# Side-chain variation in a nanobody directed at Avin_03050

The site on the UPF0235 protein Avin_03050 poses a problem of fitting nonpolar surfaces together while satisfying polar backbone groups. It combines strand residues, a hydrophobic stretch of helix and a loop rich in proline and leucine. Most of its side chains cannot form hydrogen bonds, whereas any backbone group that a binder covers may lose its bonds to water.

The target sequence was: MSWYRWDGEDLILACHLQPKASKDEFAGLHGERLKIRLTAPPVEGKANAHLLAFLAGVFGVPKSQVSLESGESNRQKRVRIRRPRQLPALPGLAPRPDA

The starting nanobody (VHH) sequence was: EVQLVESGGGLVQPGGSLRLSCAASGRTSSINFMAWYRQAPGKGRELVAGIGKYGLTAYADSVKGRFTISRDNAKNTLYLQMNSLRPEDTAVYYCAATTGTNFEYLVTSKEAYDYWGQGTLVTVSS

Folding the sequences together gives this model.
């Protein structure tokens, strides 16, 4: 199973979150999940808000287009990015197929 | 247009260290991935290390644990710290950059890179 999938125009990410890092960054794959290091403290609400803001910047969308679908109190999170405007270079990530 | 200029090459003894720099100028905000390639005499260009805009790195097996790639976004500069140098590390080292997003292509094919520097020579000799 891939760490991501397209759901129509939306991109769904399976993430493994690592708070208290020295910088916000992608750290490769951890199992079937994209490992993400964040500077946010390991406090549920702050880490979640920081993750969504980071991904919004990466994928070129407003924060309102990024939502947490599962894993609110879990380091394993599923995130939806609505209509991403840009894609970073990440393992296996490809543009959405034509509809 | 993006311009890339390497520096920091030179002659060093085995076991020594060098730090390469690559200054990027021009329309650098669109660069998604940067890499160091090297070309030894009589060989093709091979990937040494790459780094994404958001921190993801890749290294050739032959340099893992000895080389560290990094970038300074404020200075638009790519670095390669080379430690424990060996004679087989002797090569011209090239900085490369791309707007491409296909990670597997970027780490397997030099054709994925849109911009190249002119290279800096590293010689490791006793």
């Amino acid at each position: 199973m891939s760490w991501y999938r397209w759901d129509g125009e939306d991109l769904i990410l399976a993430c493994h979150l690592q708070p208290k890092a020295s910088k916000d960054e992608f750290a490769g794959l951890h199992g079937e999940r994209l490992k993400i290091r964040l500077t946010a403290p390991p406090v549920e609400g702050k880490a979640n808000a920081h993750l969504l803001a980071f991904l919004a910047g990466v994928f070129g969308v407003p924060k309102s287009q990024v939502s947490l679908e599962s894993g609110e109190s879990n380091r394993q999170k599923r995130v939806r990015i609505r209509r991403p405007r840009q894609l970073p270079a990440l393992p296996g990530l490809a543009p959405r197929p034509d509809a | 247009e993006v311009q890339l200029v390497e520096s920091g090459g030179g002659l060093v003894q085995p076991g020594g260290s060098l730090r390469l720099s690559c200054a990027a100028s021009g329309r650098t905000s669109s660069i998604n991935f940067m890499a160091w390639y090297r070309q030894a005499p009589g060989k093709g260009r091979e990937l040494v290390a790459g780094i994404g805009k958001y921190g993801l790195t890749a290294y050739a097996d032959s340099v893992k644990g000895r080389f560290t790639i990094s970038r300074d976004n404020a200075k638009n500069t790519l670095y390669l710290q080379m430690n424990s140098l060996r004679p087989e590390d002797t090569a011209v080292y090239y900085c490369a950059a791309t707007t491409g997003t296909n990670f597997e292509y970027l780490v397997t094919s030099k054709e994925a890179y849109d911009y190249w520097g002119q290279g800096t020579l590293v010689t490791v000799s006793s």

All structures and binding effects described here were predicted by a model, and none was observed experimentally. Residues are numbered sequentially along each chain, without an antibody numbering scheme.

In CDR2 of the starting binder, Y54 formed a backbone-to-backbone hydrogen bond with target F26 and lay against target F26, V58 and P88, while L56 met target L90 and P91. In CDR3, F103 covered target A89, L90 and P91, and E104 touched target P91 and hydrogen-bonded to the backbone of target G92. Each trial swapped residues in the baseline, the best binder design up to that point, and was ranked against it.

## Trial 1: T101→Y

The CDR3 swap T101→Y left predicted affinity about the same. Threonine had only grazed target residues L87 to L90, whereas tyrosine rested against target L87 and P95. The closer contact brought no evident benefit, and the baseline kept T101.

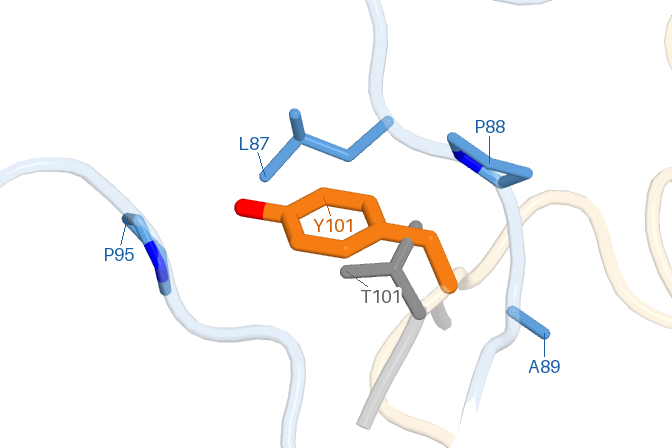
T101→Y beside target L87, P88, A89 and P95, with the old side chain in gray, the new one in orange and the target in blue. Throughout, dashed lines are the polar contacts of just the one model drawn; the text goes by what most predictions agree on, which may be fewer bonds.

## Trial 2: G55→K

In CDR2, G55→K produced a large predicted loss. Glycine had lightly brushed target E25 and F26, and the lysine variant could not be placed with confidence. Even with acidic E25 nearby, there may have been no room for a side chain, or the loop may have needed glycine's backbone freedom. G55 stayed.

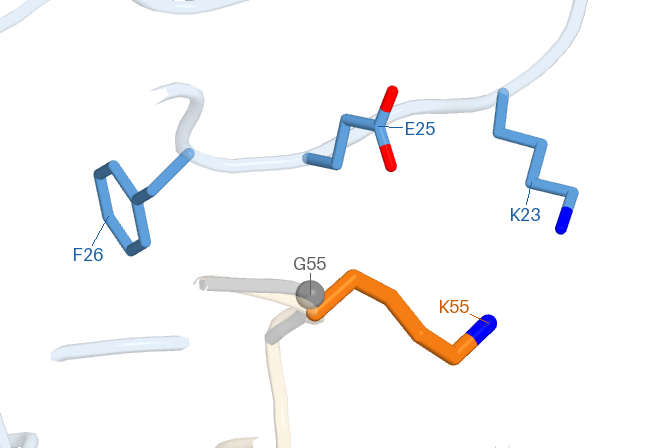
G55→K near target K23, E25 and F26.

## Trial 3: G100→M

With G100→M in CDR3, the design ranked about level with the baseline. Neither residue held a lasting contact with the target, so the added nonpolar surface apparently went unused. The swap was not kept.

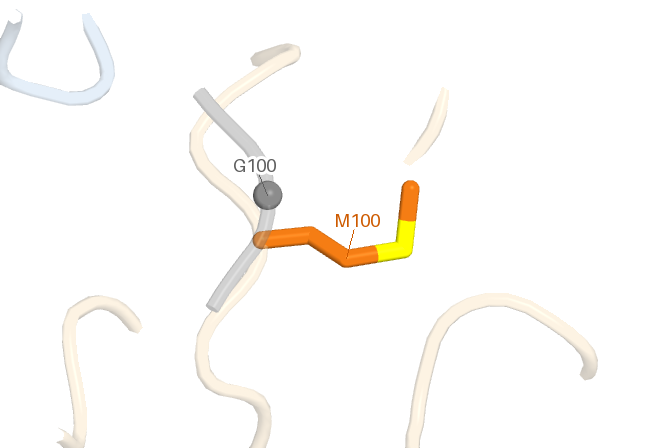
G100→M, with no target residue close enough to be drawn.

## Trial 4: F103→V

The F103→V variant was predicted to bind far worse and was set aside. Phenylalanine had spanned target A89, L90 and P91, but valine gave no reliable binding geometry. Its short, branched side chain probably could not cover the same stretch of loop.

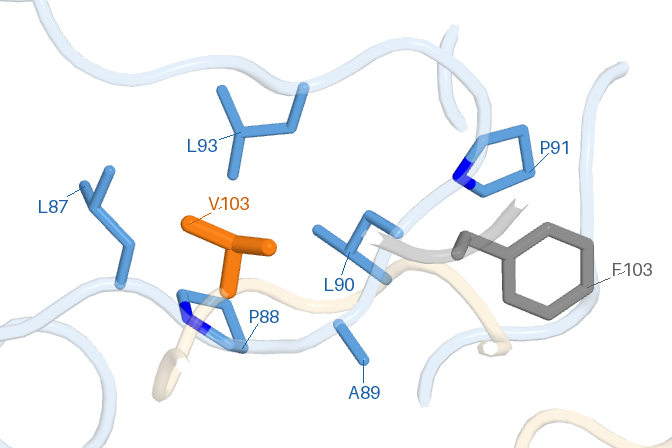
F103→V laid onto the earlier design's pose, beside target A89, L90 and P91.

## Trial 5: Y54→M

Predicted affinity fell steeply with Y54→M. Tyrosine had bridged the target's strand, helix and loop through F26, V58 and P88, while methionine left the arrangement of the complex uncertain. Either residue can make a backbone hydrogen bond, which pointed to the missing aromatic side chain as the cause. Y54 was retained.

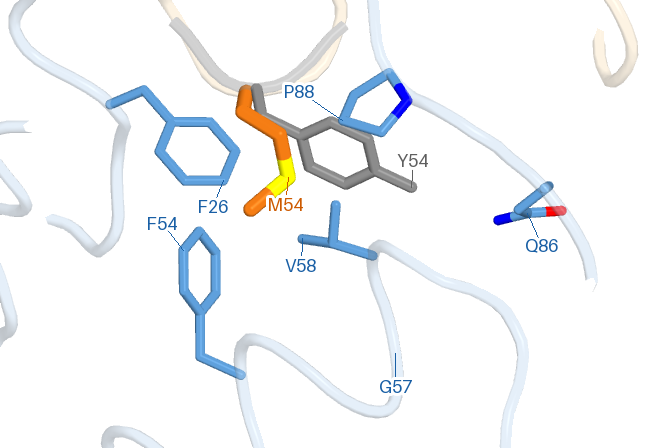
Y54→M superimposed on the earlier pose, among target F26, F54, V58 and P88.

## Trial 6: L56→M

The CDR2 swap L56→M gave a predicted gain. Methionine preserved leucine's contacts with target L90 and P91 and also reached G28 on the target strand. A longer, unbranched side chain plausibly suited this spot, because glycine leaves the backbone open to close approach. M56 entered the baseline.

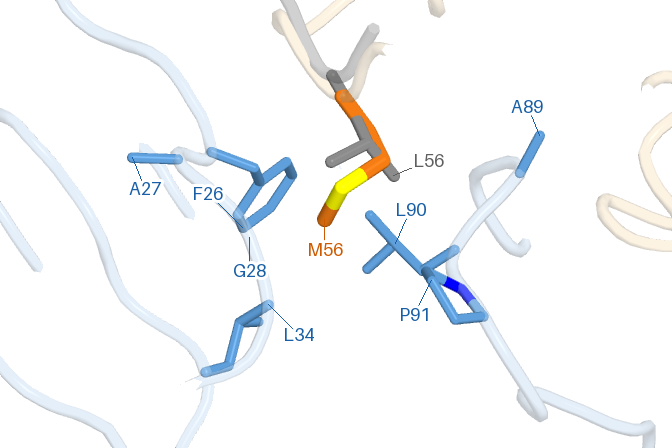
L56→M with target F26, G28, L90 and P91.

## Trial 7: E104→T

E104→T ranked far lower than the new baseline. Glutamate had hydrogen-bonded to the backbone of target G92, and with threonine no dependable complex emerged. Threonine can also form hydrogen bonds, but it may have been too short to reach, and it lacks the charge that makes glutamate a strong acceptor. E104 remained.

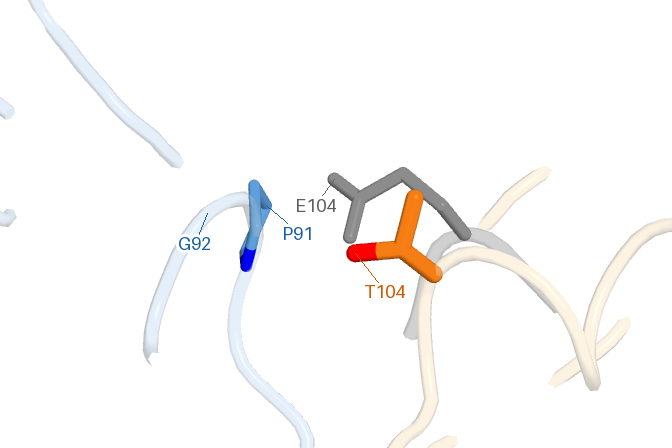
E104→T overlaid on the earlier pose, next to target P91 and G92.

## Trial 8: F103→M + E104→Q

The variant carrying F103→M + E104→Q was expected to be a much weaker binder. The original pair had engaged the target loop from A89 to G92, but the variant had no well-defined placement. Since the ring and the charge disappeared together, this trial could not separate their effects. Neither swap was adopted.

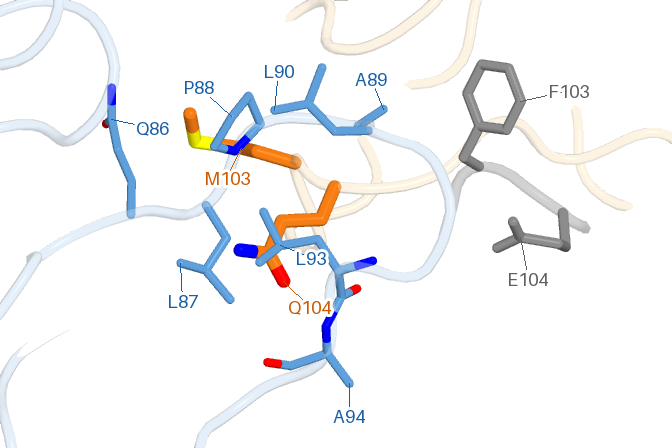
F103→M + E104→Q laid onto the earlier pose, near target L87, P88, A89 and L90.

## Trial 9: F103→M

On its own, F103→M caused a large predicted loss and was discarded. Where phenylalanine had covered target A89, L90 and P91, no trustworthy contacts could be assigned, suggesting that a flexible hydrophobic chain was a poor substitute for a flat ring. This swap could account for the preceding result, leaving the effect of E104→Q unknown.

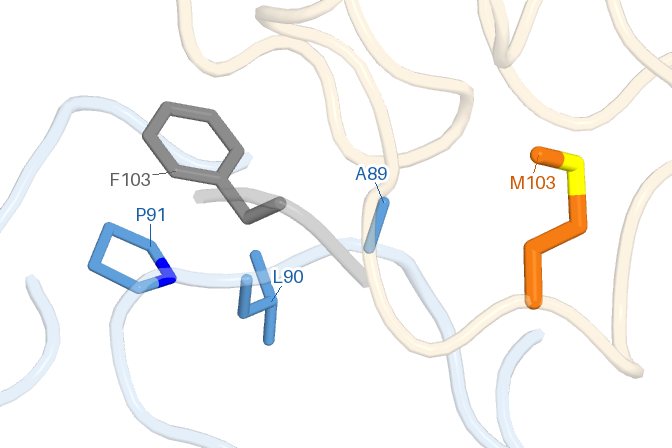
F103→M superimposed on the earlier pose, beside target A89, L90 and P91.

## Trial 10: F103→W

With F103→W, predicted affinity rose sharply. Tryptophan lay against the same target residues as phenylalanine: A89, L90 and P91. Its broader indole probably covered them more completely, and aromatic faces generally pair well with proline rings. This reading also fitted the losses with valine and methionine. W103 joined M56 in the baseline.

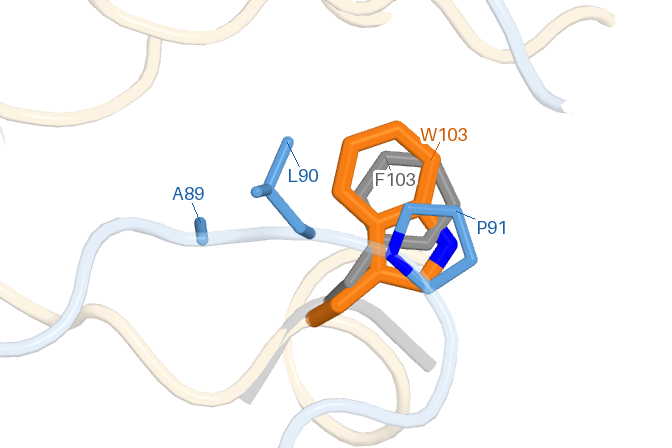
F103→W against target A89, L90 and P91.

## Trial 11: G100→L + D114→A

The CDR3 pair G100→L + D114→A ranked higher, and both swaps were carried forward. Neither position made persistent contact with the target before or after, although binder T101 now settled against target A89. A shift in CDR3 conformation was one possible cause, but the contacts gave no direct explanation, and neither swap could be credited separately.

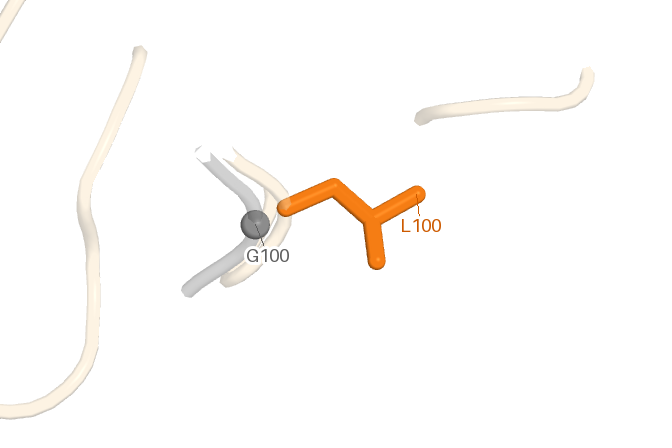
G100→L, with no target residue near enough to appear.

## Trial 12: M56→A + T57→A

Combining M56→A + T57→A in CDR2 led to a large predicted loss, so the baseline stood. By this stage M56 touched target F26, G28, L90 and P91, whereas T57 had no stable contact. The variant could not be positioned reliably. Loss of methionine's bridge between strand and loop was the likelier cause, though T57 might have supported the shape of CDR2.

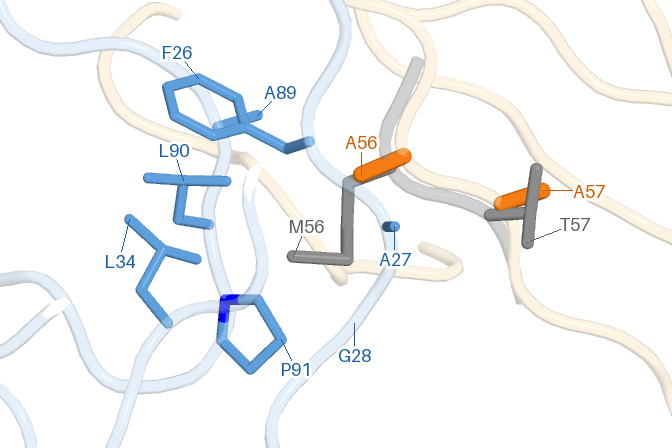
M56→A + T57→A overlaid on the earlier pose, with target F26, G28, L90 and P91.

## Trial 13: W103→E

The design with W103→E was predicted to bind far worse. Tryptophan's coverage of target A89, L90 and P91 gave way to an unresolved binding mode. Glutamate removed the aromatic face and would have brought a charge to a nonpolar patch, probably at a cost in lost hydration. W103 was kept.

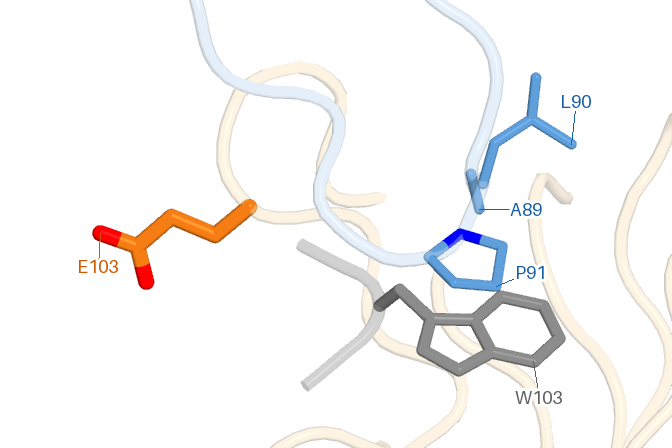
W103→E laid onto the earlier pose, beside target A89, L90 and P91.

## Trial 14: M56→A + K110→P

M56→A + K110→P ranked far lower and was not carried forward. In the baseline, M56 had linked target F26 and G28 with L90 and P91, while K110 in CDR3 had no regular target partner. The variant yielded no convincing complex. A second loss involving A56 strengthened the case for methionine, although proline could itself have distorted CDR3.

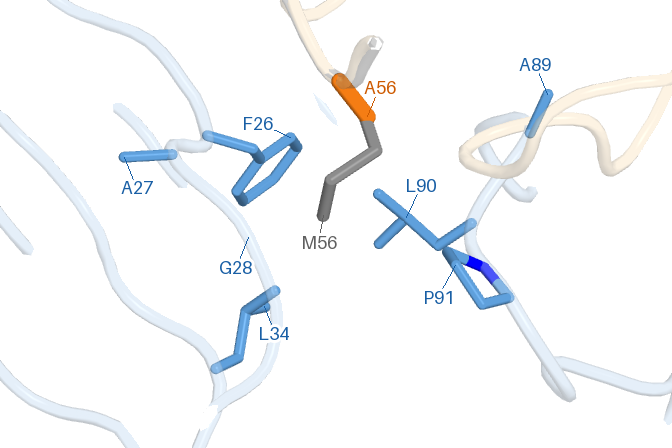
M56→A superimposed on the earlier pose, among target F26, G28, L90 and P91.

## Trial 15: Y54→K

Y54→K made predicted affinity fall greatly, and the baseline was unchanged. Besides its backbone bond, binder Y54 had been nestled among target F26, F54, V58 and P88. With lysine, the binder's orientation was uncertain, presumably because a flexible, charged side chain matched these hydrophobic surroundings poorly.

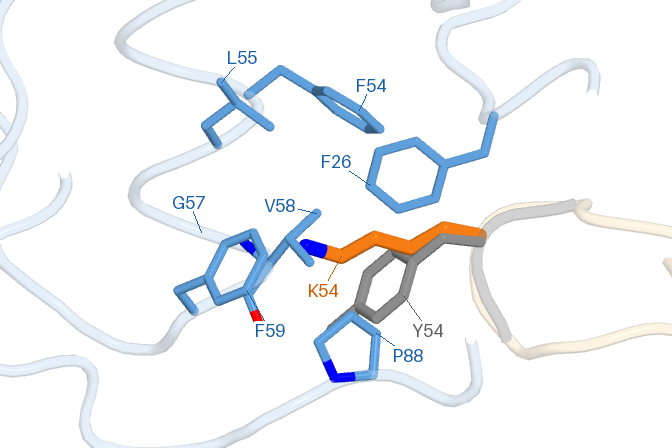
Y54→K overlaid on the earlier pose, near target F26, F54, V58 and P88.

## Trial 16: Y54→Q

The swap Y54→Q was expected to give a much weaker binder and was rejected. No secure fit replaced tyrosine's contacts with target F26, F54, V58 and P88. Nonpolar, charged and neutral polar replacements had all fared badly, so loss of the ring was the simplest shared explanation.

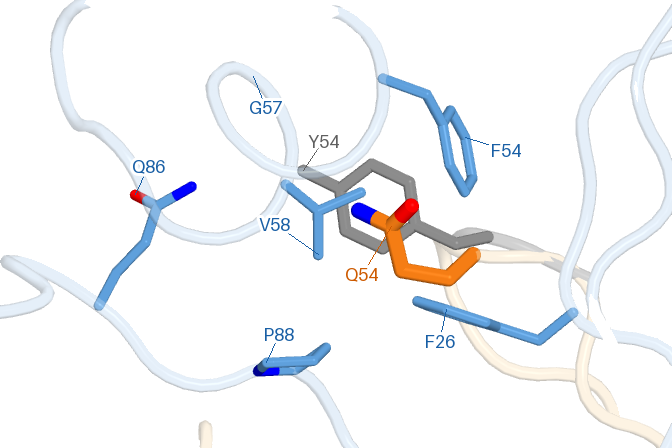
Y54→Q laid onto the earlier pose, with target F26, F54, V58 and P88.

## L56→M + G100→L + F103→W + D114→A

The best design overall was the baseline established in trial 11. It ranked far higher than the start, and its interface was predicted with confidence.

Its sequence was: EVQLVESGGGLVQPGGSLRLSCAASGRTSSINFMAWYRQAPGKGRELVAGIGKYGMTAYADSVKGRFTISRDNAKNTLYLQMNSLRPEDTAVYYCAATTLTNWEYLVTSKEAYAYWGQGTLVTVSS

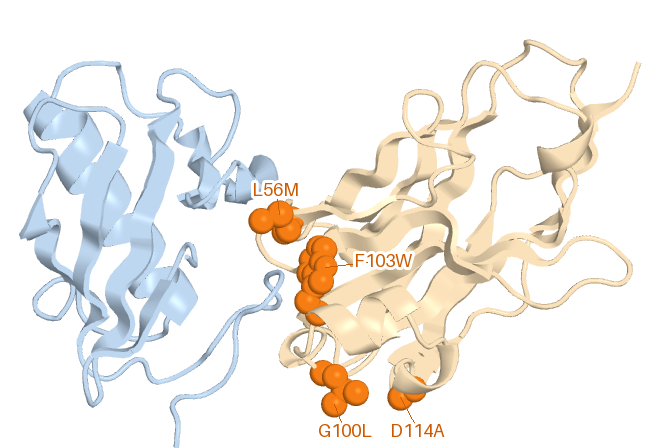
The whole final complex, with the target in pale blue, the binder in pale orange and side chains that differ from the start as orange spheres.

The predictions favored an interface carried by binder positions 54, 56, 103 and 104. In CDR2, they preferred tyrosine at 54, with its backbone bonded to target F26 and its ring among hydrophobic residues, and a long, nonpolar methionine at 56 reaching from strand to loop. In CDR3, they preferred a broad aromatic at 103, tryptophan above phenylalanine, over target A89 to P91, and glutamate at 104 to meet the backbone of target G92. Binder T101 added a contact with target A89, and binder L100 and A114 were supported only as a pair.

By the same predictions, the changes to avoid were nonaromatic residues at 54 or 103, lysine in place of G55, threonine in place of E104 and, probably, shortening M56 to alanine.